The binder covers a mixed surface of helices and loops on a STAS-like domain-containing protein from Streptococcus. Nonpolar leucine, isoleucine and proline side chains lie there among threonines, asparagines and arginines.

Target sequence: MGTLIVKDIIESTLATTRDKGEKFFPYLKEQVDCYENVYIDFTGIKRIIPSFVNTGIAPLLEYMTREELERKLIYLPNDISSVFLTVISDSFDNTLKAINEGIRTDIEKDNH

Starting minibinder, 91 residues: MSEIEKLKKEMEELAEKAAKILLKYAKENGIEIEDLGDQEELYKILEKEGLDEIKKKDIKVYAFEDGEEAEAHLYSPRYIYVDVYYKVPIN

Predicted structure:
Amino acid sequence: MGTLIVKDIIESTLATTRDKGEKFFPYLKEQVDCYENVYIDFTGIKRIIPSFVNTGIAPLLEYMTREELERKLIYLPNDISSVFLTVISDSFDNTLKAINEGIRTDIEKDNH
Amino acid sequence: MSEIEKLKKEMEELAEKAAKILLKYAKENGIEIEDLGDQEELYKILEKEGLDEIKKKDIKVYAFEDGEEAEAHLYSPRYIYVDVYYKVPIN
Repeated sequence: MGTLIVKDIIESTLATTRDKGEKFFPYLKEQVDCYENVYIDFTGIKRIIPSFVNTGIAPLLEYMTREELERKLIYLPNDISSVFLTVISDSFDNTLKAINEGIRTDIEKDNH
Repeated sequence: MSEIEKLKKEMEELAEKAAKILLKYAKENGIEIEDLGDQEELYKILEKEGLDEIKKKDIKVYAFEDGEEAEAHLYSPRYIYVDVYYKVPIN
């Protein structure tokens, strides 16, 4: 069982950019592959926006259903702000729409 | 120029304008930039200053302070990996 401390992995209090999400994702993917449940700890994170979630968490939706992913991921702290949960949920909505409609582009894959 | 590259370039120009408008408005009202409100409130501020393109293009705006700078991040829900930001000094 692993707990991923977002602040420690991205070395910032701001979970706001695509590159930070790309830094976080390999750690998350490893834990999800190994454990039935994975804790994502947002303690010390002051801001979250979709750019981070779209690259750091939501790509798991290419590997499992949203229902499976939501059962696996447990967000900490227990009193986490609903703003964080809403950003994550909206990111999942938009990512699934992109996957289902095939609206991904070469610029998204290039990661410059 | 591809459609995506054109959109990204347009968003970069809008991000600079948005960052400056939102910081100025926050200062004039004596509040922090992240306390300006939700998307609809941000759209109203930007539209009042002549920048209604952001709402018309369904571009989402996130604004906050980081140290001595304010940042405005623009995000397109349709192209989930297209995002841009601009930083302005708070002083």

All structures and effects on binding here are a prediction model's guesses, presumably reasonable but not measured.

At the start, the binder's first two strands lay Tyr62, Phe64, His73 and Tyr75 across target Leu14, Thr16, Arg47, Ile49 and Pro50. A binder loop carrying Tyr79, Ile80 and Tyr81 meets the region around target Asn54, Thr95 and Thr105. A script picks the replacements, and each design is built from and compared with the incumbent, the best design so far.

According to the prediction, asparagine in place of Ile80 makes the binder far worse at holding the target. This loop isoleucine rests against target Asn94 and Thr95 while its backbone hydrogen-bonds to target Asn54. The variant has no reliable placement, which suggests that the site needs a nonpolar side chain despite its polar neighbours.

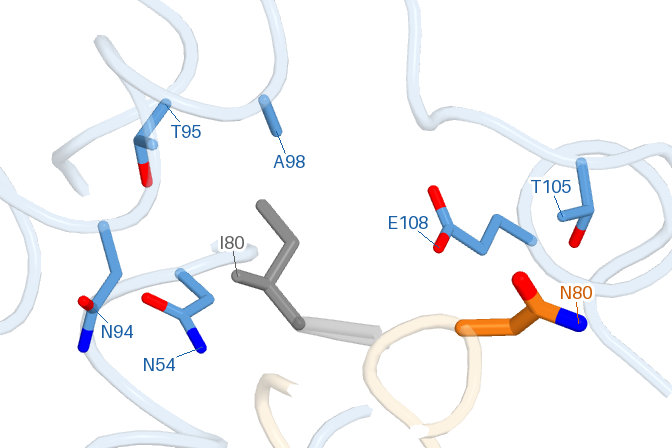
Asparagine (orange) in place of Ile80 (gray), laid onto the earlier pose, with target residues including Asn54, Asn94 and Thr95 in blue. Each close-up shows one of several predicted models, with close polar atoms joined by dashes; the discussion ignores those that don't recur across predictions.

Against the incumbent, the design with glutamine in place of Tyr75 wins on predicted affinity. On the second strand, the tyrosine lies against target Pro50 and hydrogen-bonds to Asn54, whereas glutamine only grazes target Ser51 and Asn54. Binder Asp83 meanwhile loses its packing against target Ser51 and gains a salt bridge to target Arg18. Perhaps removing the ring lets the binder settle into that charge pair. This design becomes the incumbent.

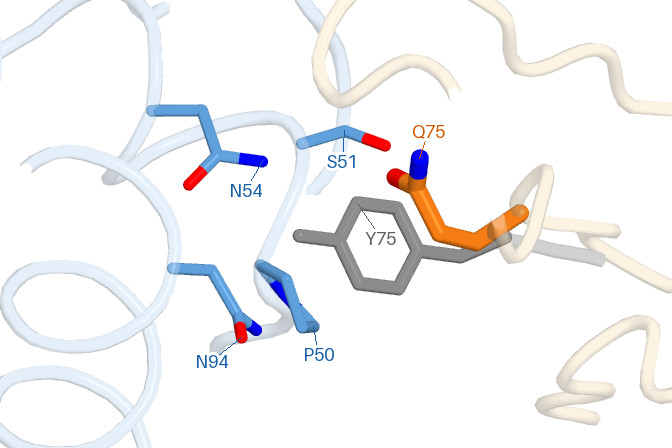
Glutamine in place of Tyr75, with target Pro50, Ser51, Asn54 and Asn94.

I'd call arginine in place of Ile80 a heavy loser for predicted binding. The isoleucine's fit against target Asn94 and Thr95 gives way to an uncertain pose. Arginine and asparagine differ greatly in size and charge, so their shared problem is plausibly the loss of a compact hydrophobic group.

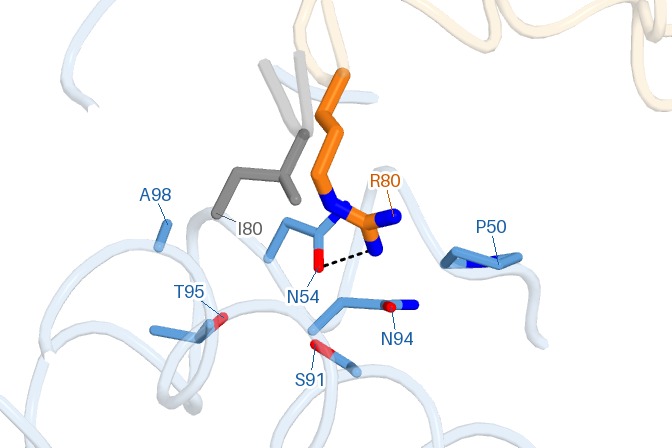
Arginine in place of Ile80, with target Asn54, Asn94, Thr95 and Ala98.

The design with glutamine in place of Lys8 and tryptophan in place of Tyr81 is one to drop; it is predicted to bind far worse. In the first helix, glutamine removes a positive charge near target Arg18 but finds no lasting partner. Binder Tyr81 fits against target Asn54, Thr55, Thr105 and Asp106. In a shifted pose, tryptophan keeps the backbone hydrogen bond to target Arg18 but lies against Asn54 and Thr95. This design alone cannot apportion the blame.

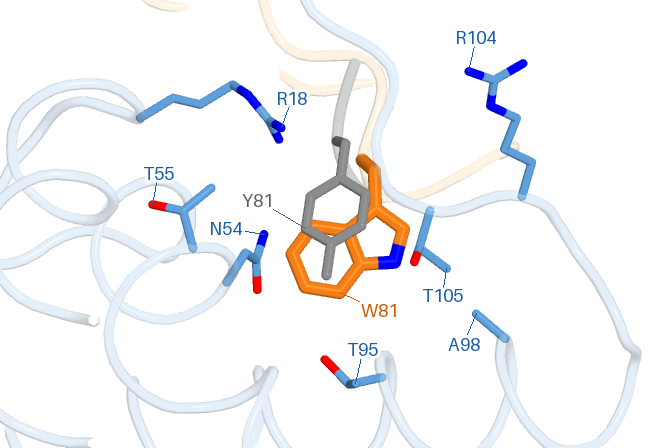
Tryptophan in place of Tyr81, with target Arg18, Asn54, Thr55 and Thr95.

Arginine in place of Gln75, with tryptophan in place of Tyr79, leaves the modelled hold on the target far looser. In the incumbent, Gln75 brushes target Ser51 and Asn54, and Tyr79 leans on target Ile103. Both replacements add bulk, so crowding is possible, but the new pose is too uncertain to show it.

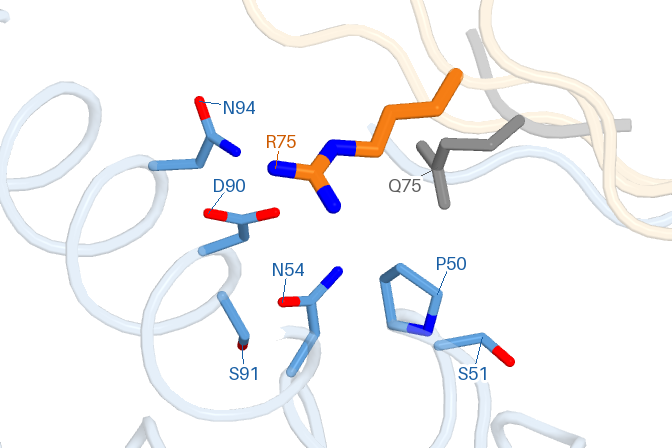
Arginine in place of Gln75, with target Pro50, Ser51, Asn54 and Asp90.

According to the prediction, phenylalanine in place of Asp66 makes the binder much worse at holding the target. This first-strand aspartate touches target Leu14, for which an aromatic ring might seem a natural partner. Yet the variant finds no convincing pose, and the old contact does not explain why.

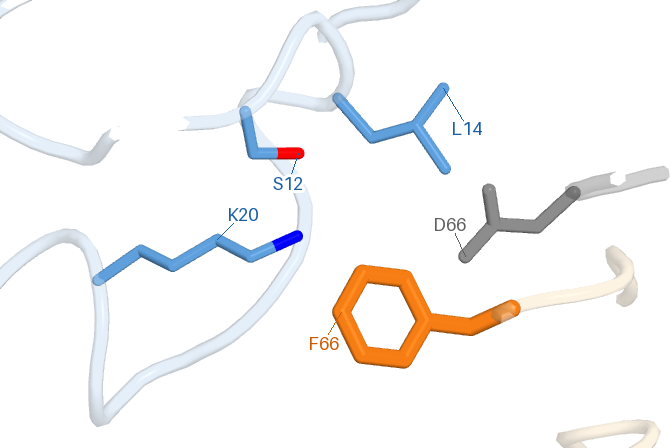
Phenylalanine in place of Asp66, with target Ser12, Leu14 and Lys20.

Against the incumbent, proline in place of Tyr62 loses badly on computed affinity. The tyrosine covers target Ile49 and Pro50 from the first strand, and the variant cannot be placed with confidence. Proline removes both the aromatic face and a backbone hydrogen-bond donor, so it may disturb the strand as well as the contact.

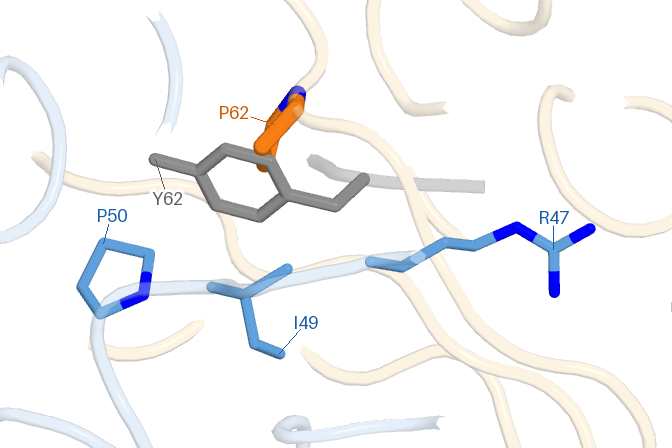
Proline in place of Tyr62, with target Arg47, Ile49 and Pro50.

I'd call lysine in place of Glu10, with valine in place of Tyr81, a loser by a wide margin for predicted binding. No dependable pose emerges. Glu10, in the binder's first helix, has no regular target contact, so suspicion leans toward valine, which is probably too short to span target Asn54, Thr55, Thr105 and Asp106.

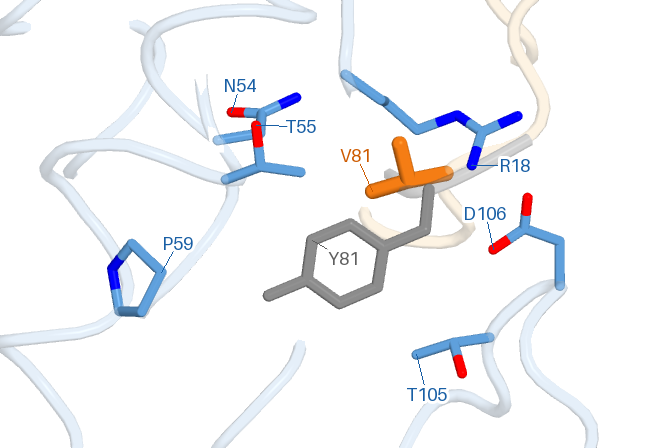
Valine in place of Tyr81, laid onto the earlier pose, with target Asn54, Thr55, Thr105 and Asp106.

The design with aspartate in place of Lys8 and leucine in place of His73 is a drop; its expected binding is far worse. Aspartate could in principle complement target Arg18, while leucine removes a second-strand ring that sits against target Thr16 and Ile49. Losing that ring may matter more, but the pose is unresolved and the effects cannot be separated.

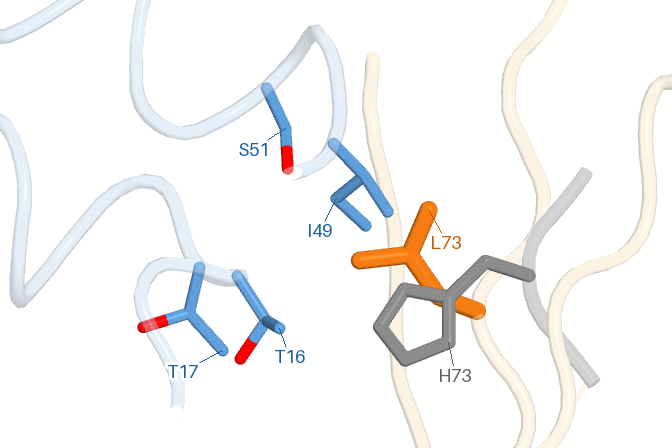
Leucine in place of His73, with target Thr16, Thr17, Ile49 and Ser51.

Phenylalanine in place of Tyr62, with glutamine in place of Asp83, leaves the predicted hold much looser. Phenylalanine retains a ring for target Ile49 and Pro50. On the third strand, Asp83 hydrogen-bonds to target Ser51 and forms a salt bridge to target Arg18 that neutral glutamine cannot make. The missing charge is my likelier suspect, though there is no trustworthy pose and the lost hydroxyl may contribute.

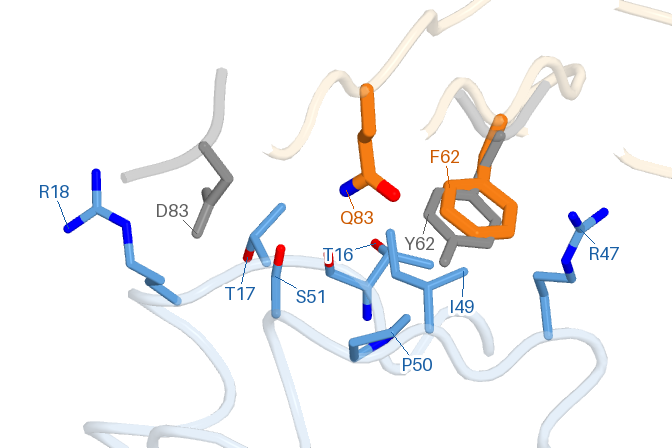
Glutamine in place of Asp83 and phenylalanine in place of Tyr62, laid onto the earlier pose, with target Arg18, Ile49, Pro50 and Ser51.

According to the prediction, tryptophan in place of Tyr62 and leucine in place of Glu65 make the binder far worse at holding the target. Tryptophan still covers target Ile49 and Pro50, and leucine skims target Leu14 where glutamate has no stable contact. The binder shifts, however: its Lys8 reaches target Thr105 and Ile107, and its Glu12 also meets Ile107, while its Ile80 leaves target Asn54, Asn94 and Thr95. The new helix contacts apparently do not compensate for unseating the loop.

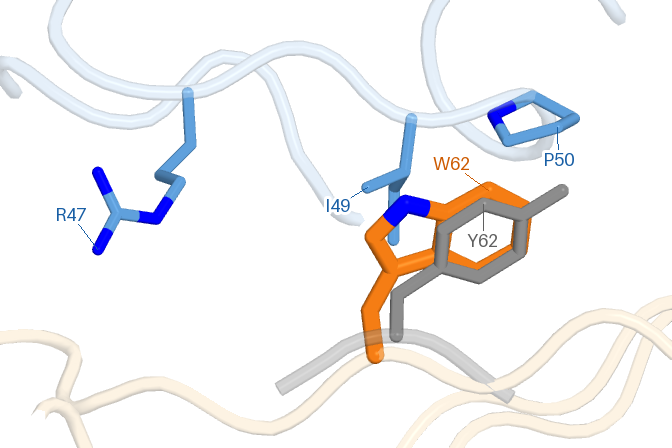
Tryptophan in place of Tyr62, with target Arg47, Ile49 and Pro50.

Against the incumbent, tryptophan in place of Tyr81, now alone, loses heavily on predicted affinity. The backbone bond to target Arg18 survives, but the pose moves and the packing against target Asn54, Thr55, Thr105 and Asp106 disappears. Binder Tyr79 also leaves target Ile103, while binder His73 gains a hydrogen bond to target Ser51. Tryptophan alone is enough to do the damage, probably because its larger ring fits poorly.

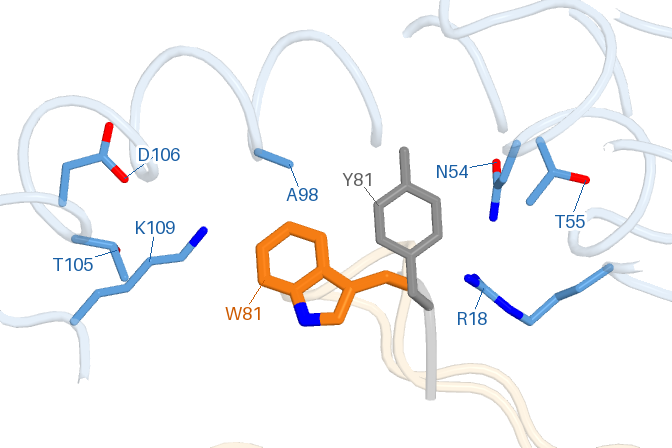
Tryptophan in place of Tyr81, with target Arg18, Asn54, Thr105 and Asp106.

I'd call glycine in place of Ala63, with phenylalanine in place of Tyr85, a big loser for modelled binding. Ala63 hydrogen-bonds through its backbone to target Arg47, and third-strand Tyr85 just reaches target Thr17. The variant's placement is uncertain. Glycine could make the same bond but may loosen the first strand, and the missing hydroxyl could also matter.

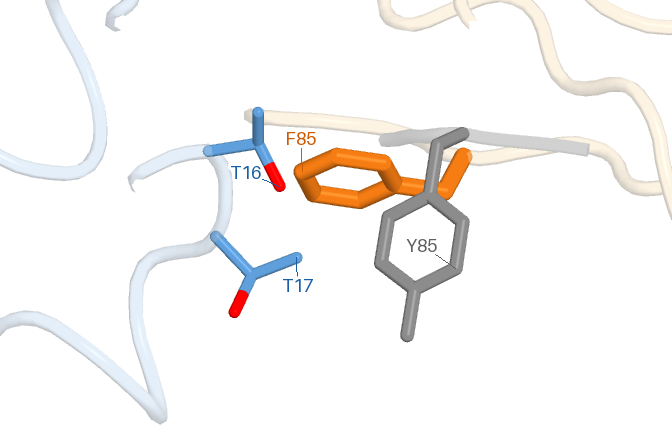
Phenylalanine in place of Tyr85, with target Thr16 and Thr17.

The design with tyrosine in place of Glu34 is a drop; it is computed to bind far worse. This loop glutamate makes only glancing contact with target Arg47, whereas tyrosine lies against it. Closer contact does not help here, and the contacts leave the loss unexplained.

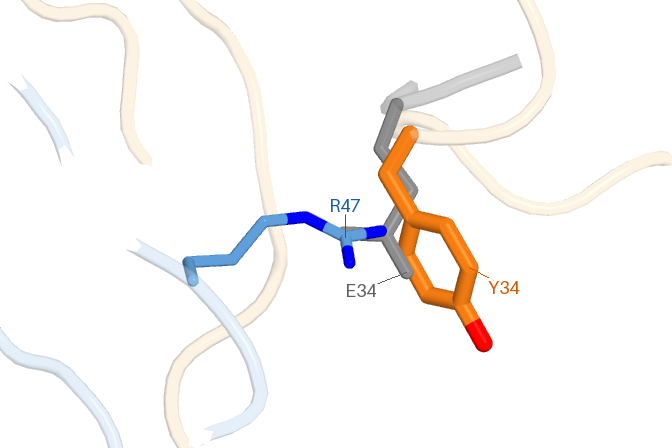
Tyrosine in place of Glu34, with target Arg47.

Glutamine in place of Tyr81 leaves the expected hold far looser. The tyrosine's fit among target Asn54, Thr55, Thr105 and Asp106 gives way to no clear pose. Taken with valine and tryptophan, this suggests that the site wants tyrosine's particular size and shape, beyond polarity or aromaticity alone.

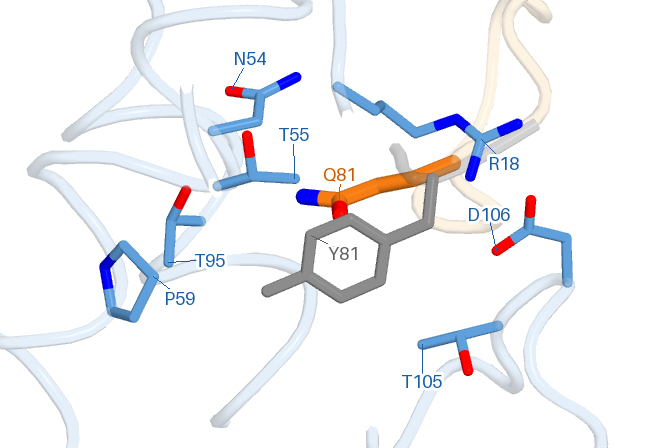
Glutamine in place of Tyr81, laid onto the earlier pose, with target Asn54, Thr55, Thr105 and Asp106.

According to the prediction, arginine in place of Lys8 and aspartate in place of Glu34 make the binder better at holding the target. Where lysine sits near the like charge of target Arg18, arginine forms a salt bridge with target Glu108, plausibly thanks to its longer reach. Aspartate gives up the faint contact with target Arg47, and binder Tyr79 gains packing against target Thr105. The bridge is an attractive explanation, but the credit belongs to the pair. Both join Gln75 in the new incumbent.

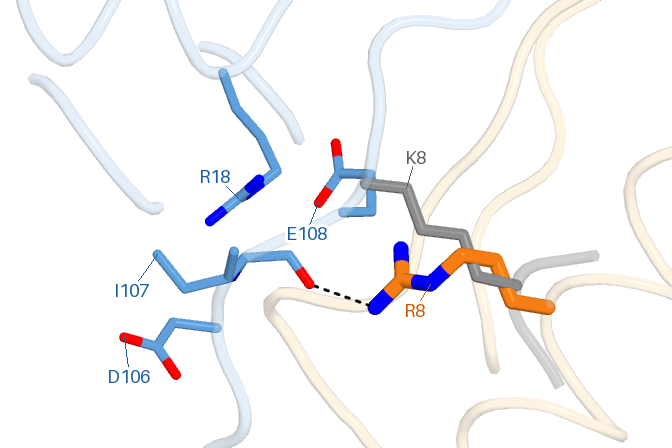
Arginine in place of Lys8, with target Arg18, Asp106, Ile107 and Glu108.

Against this incumbent, the design with tyrosine in place of Arg8 and asparagine in place of Val84 loses greatly on predicted affinity. Tyrosine trades the bridge to target Glu108 for packing against target Arg18, and binder Ile4 and Tyr79 both leave target Thr105. Binder position 84 has no persistent target contact either way, so any effect there is probably indirect.

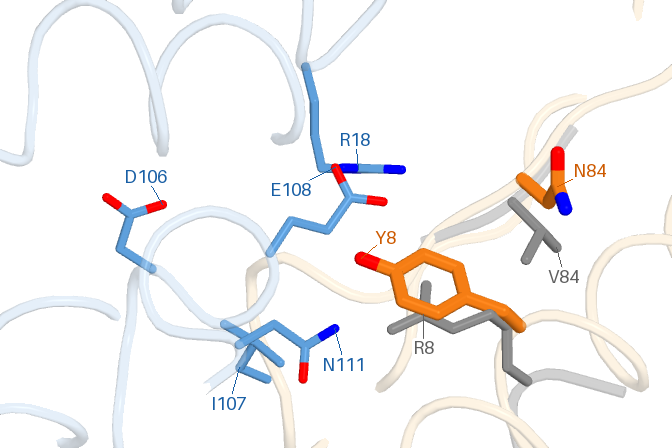
Tyrosine in place of Arg8 and asparagine in place of Val84, with target Arg18, Asp106 and Glu108.

I'd call serine in place of Glu65, with leucine in place of Val84, a severe loser for computed binding. The glutamate skims target Leu14, while serine makes a backbone hydrogen bond to target Lys46. Leucine, like valine, finds no steady target partner. Binder Asp66 loses target Leu14, and binder Ile4 and Tyr79 lose target Thr105, which presumably outweighs the new bond.

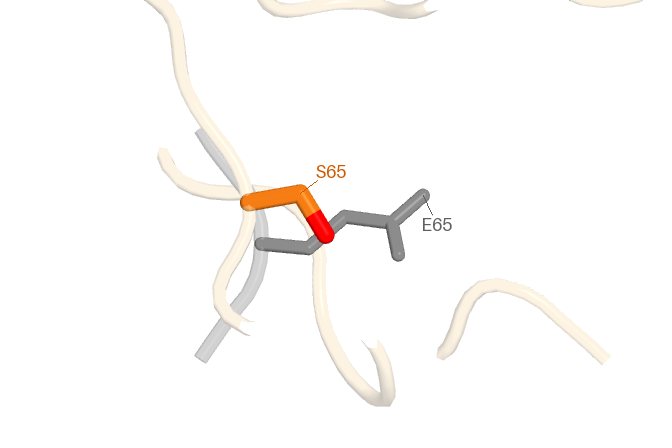
Serine in place of Glu65, with no target residue near enough to draw.

The design with glutamine in place of Glu12 and isoleucine in place of Val82 is a drop; predicted binding is far worse. Glu12, in the first helix, has no consistent target contact, while Val82, in the loop, rests on target Thr105. An extra carbon may crowd that spot, but without a credible pose this remains a guess.

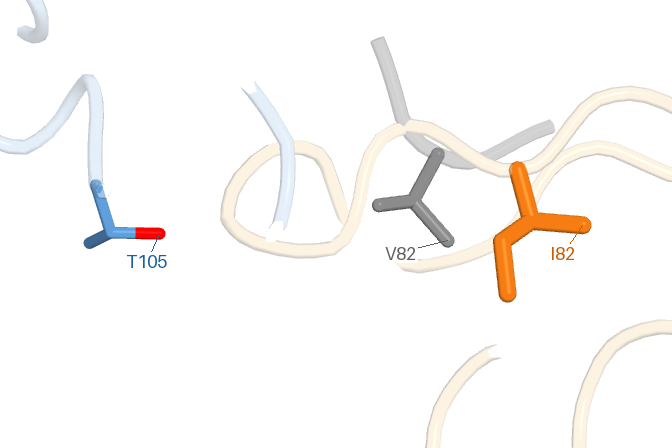
Isoleucine in place of Val82, with target Thr105.

The best design overall carries arginine in place of Lys8, aspartate in place of Glu34 and glutamine in place of Tyr75, and it is predicted to bind far better than the start.

Its sequence: MSEIEKLRKEMEELAEKAAKILLKYAKENGIEIDDLGDQEELYKILEKEGLDEIKKKDIKVYAFEDGEEAEAHLQSPRYIYVDVYYKVPIN

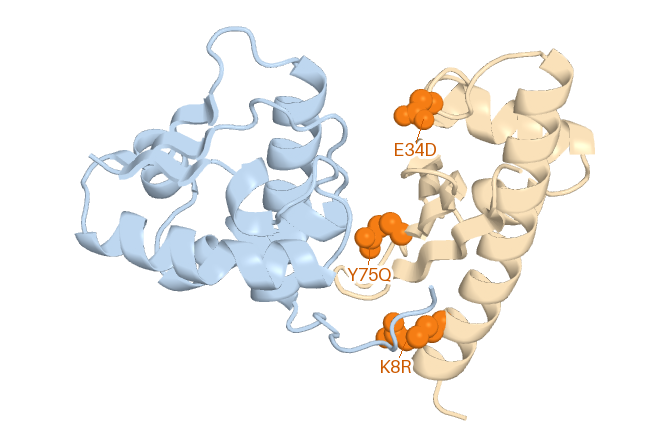
The whole final complex, with the target pale blue, the binder pale orange and the side chains that differ from the start as orange spheres.

The predictions favor a binder anchored by its loop, with a compact hydrophobic Ile80 against target Asn94, Thr95 and Ala98, and a tyrosine at binder position 81 spanning target Asn54, Thr55, Thr105 and Asp106. Single replacements support both choices. On the strands, they favor keeping the rings of binder Tyr62, Phe64 and His73 over target Leu14, Thr16, Ile49 and Pro50, though Phe64 is never varied and His73 changes only in a pair. They also appear to favor complementary charges, with binder Asp83 facing target Arg18 and binder Arg8 facing target Glu108, again on evidence from paired replacements. At binder position 75, a lightly touching glutamine is preferred to tyrosine.

On the binder, the predictions argue against polar or charged residues at 80, larger or smaller residues at 81, proline at 62, phenylalanine at 66 and tyrosine at 34. They also disfavor new contacts that come at the cost of those around target Asn54, Thr95 and Thr105.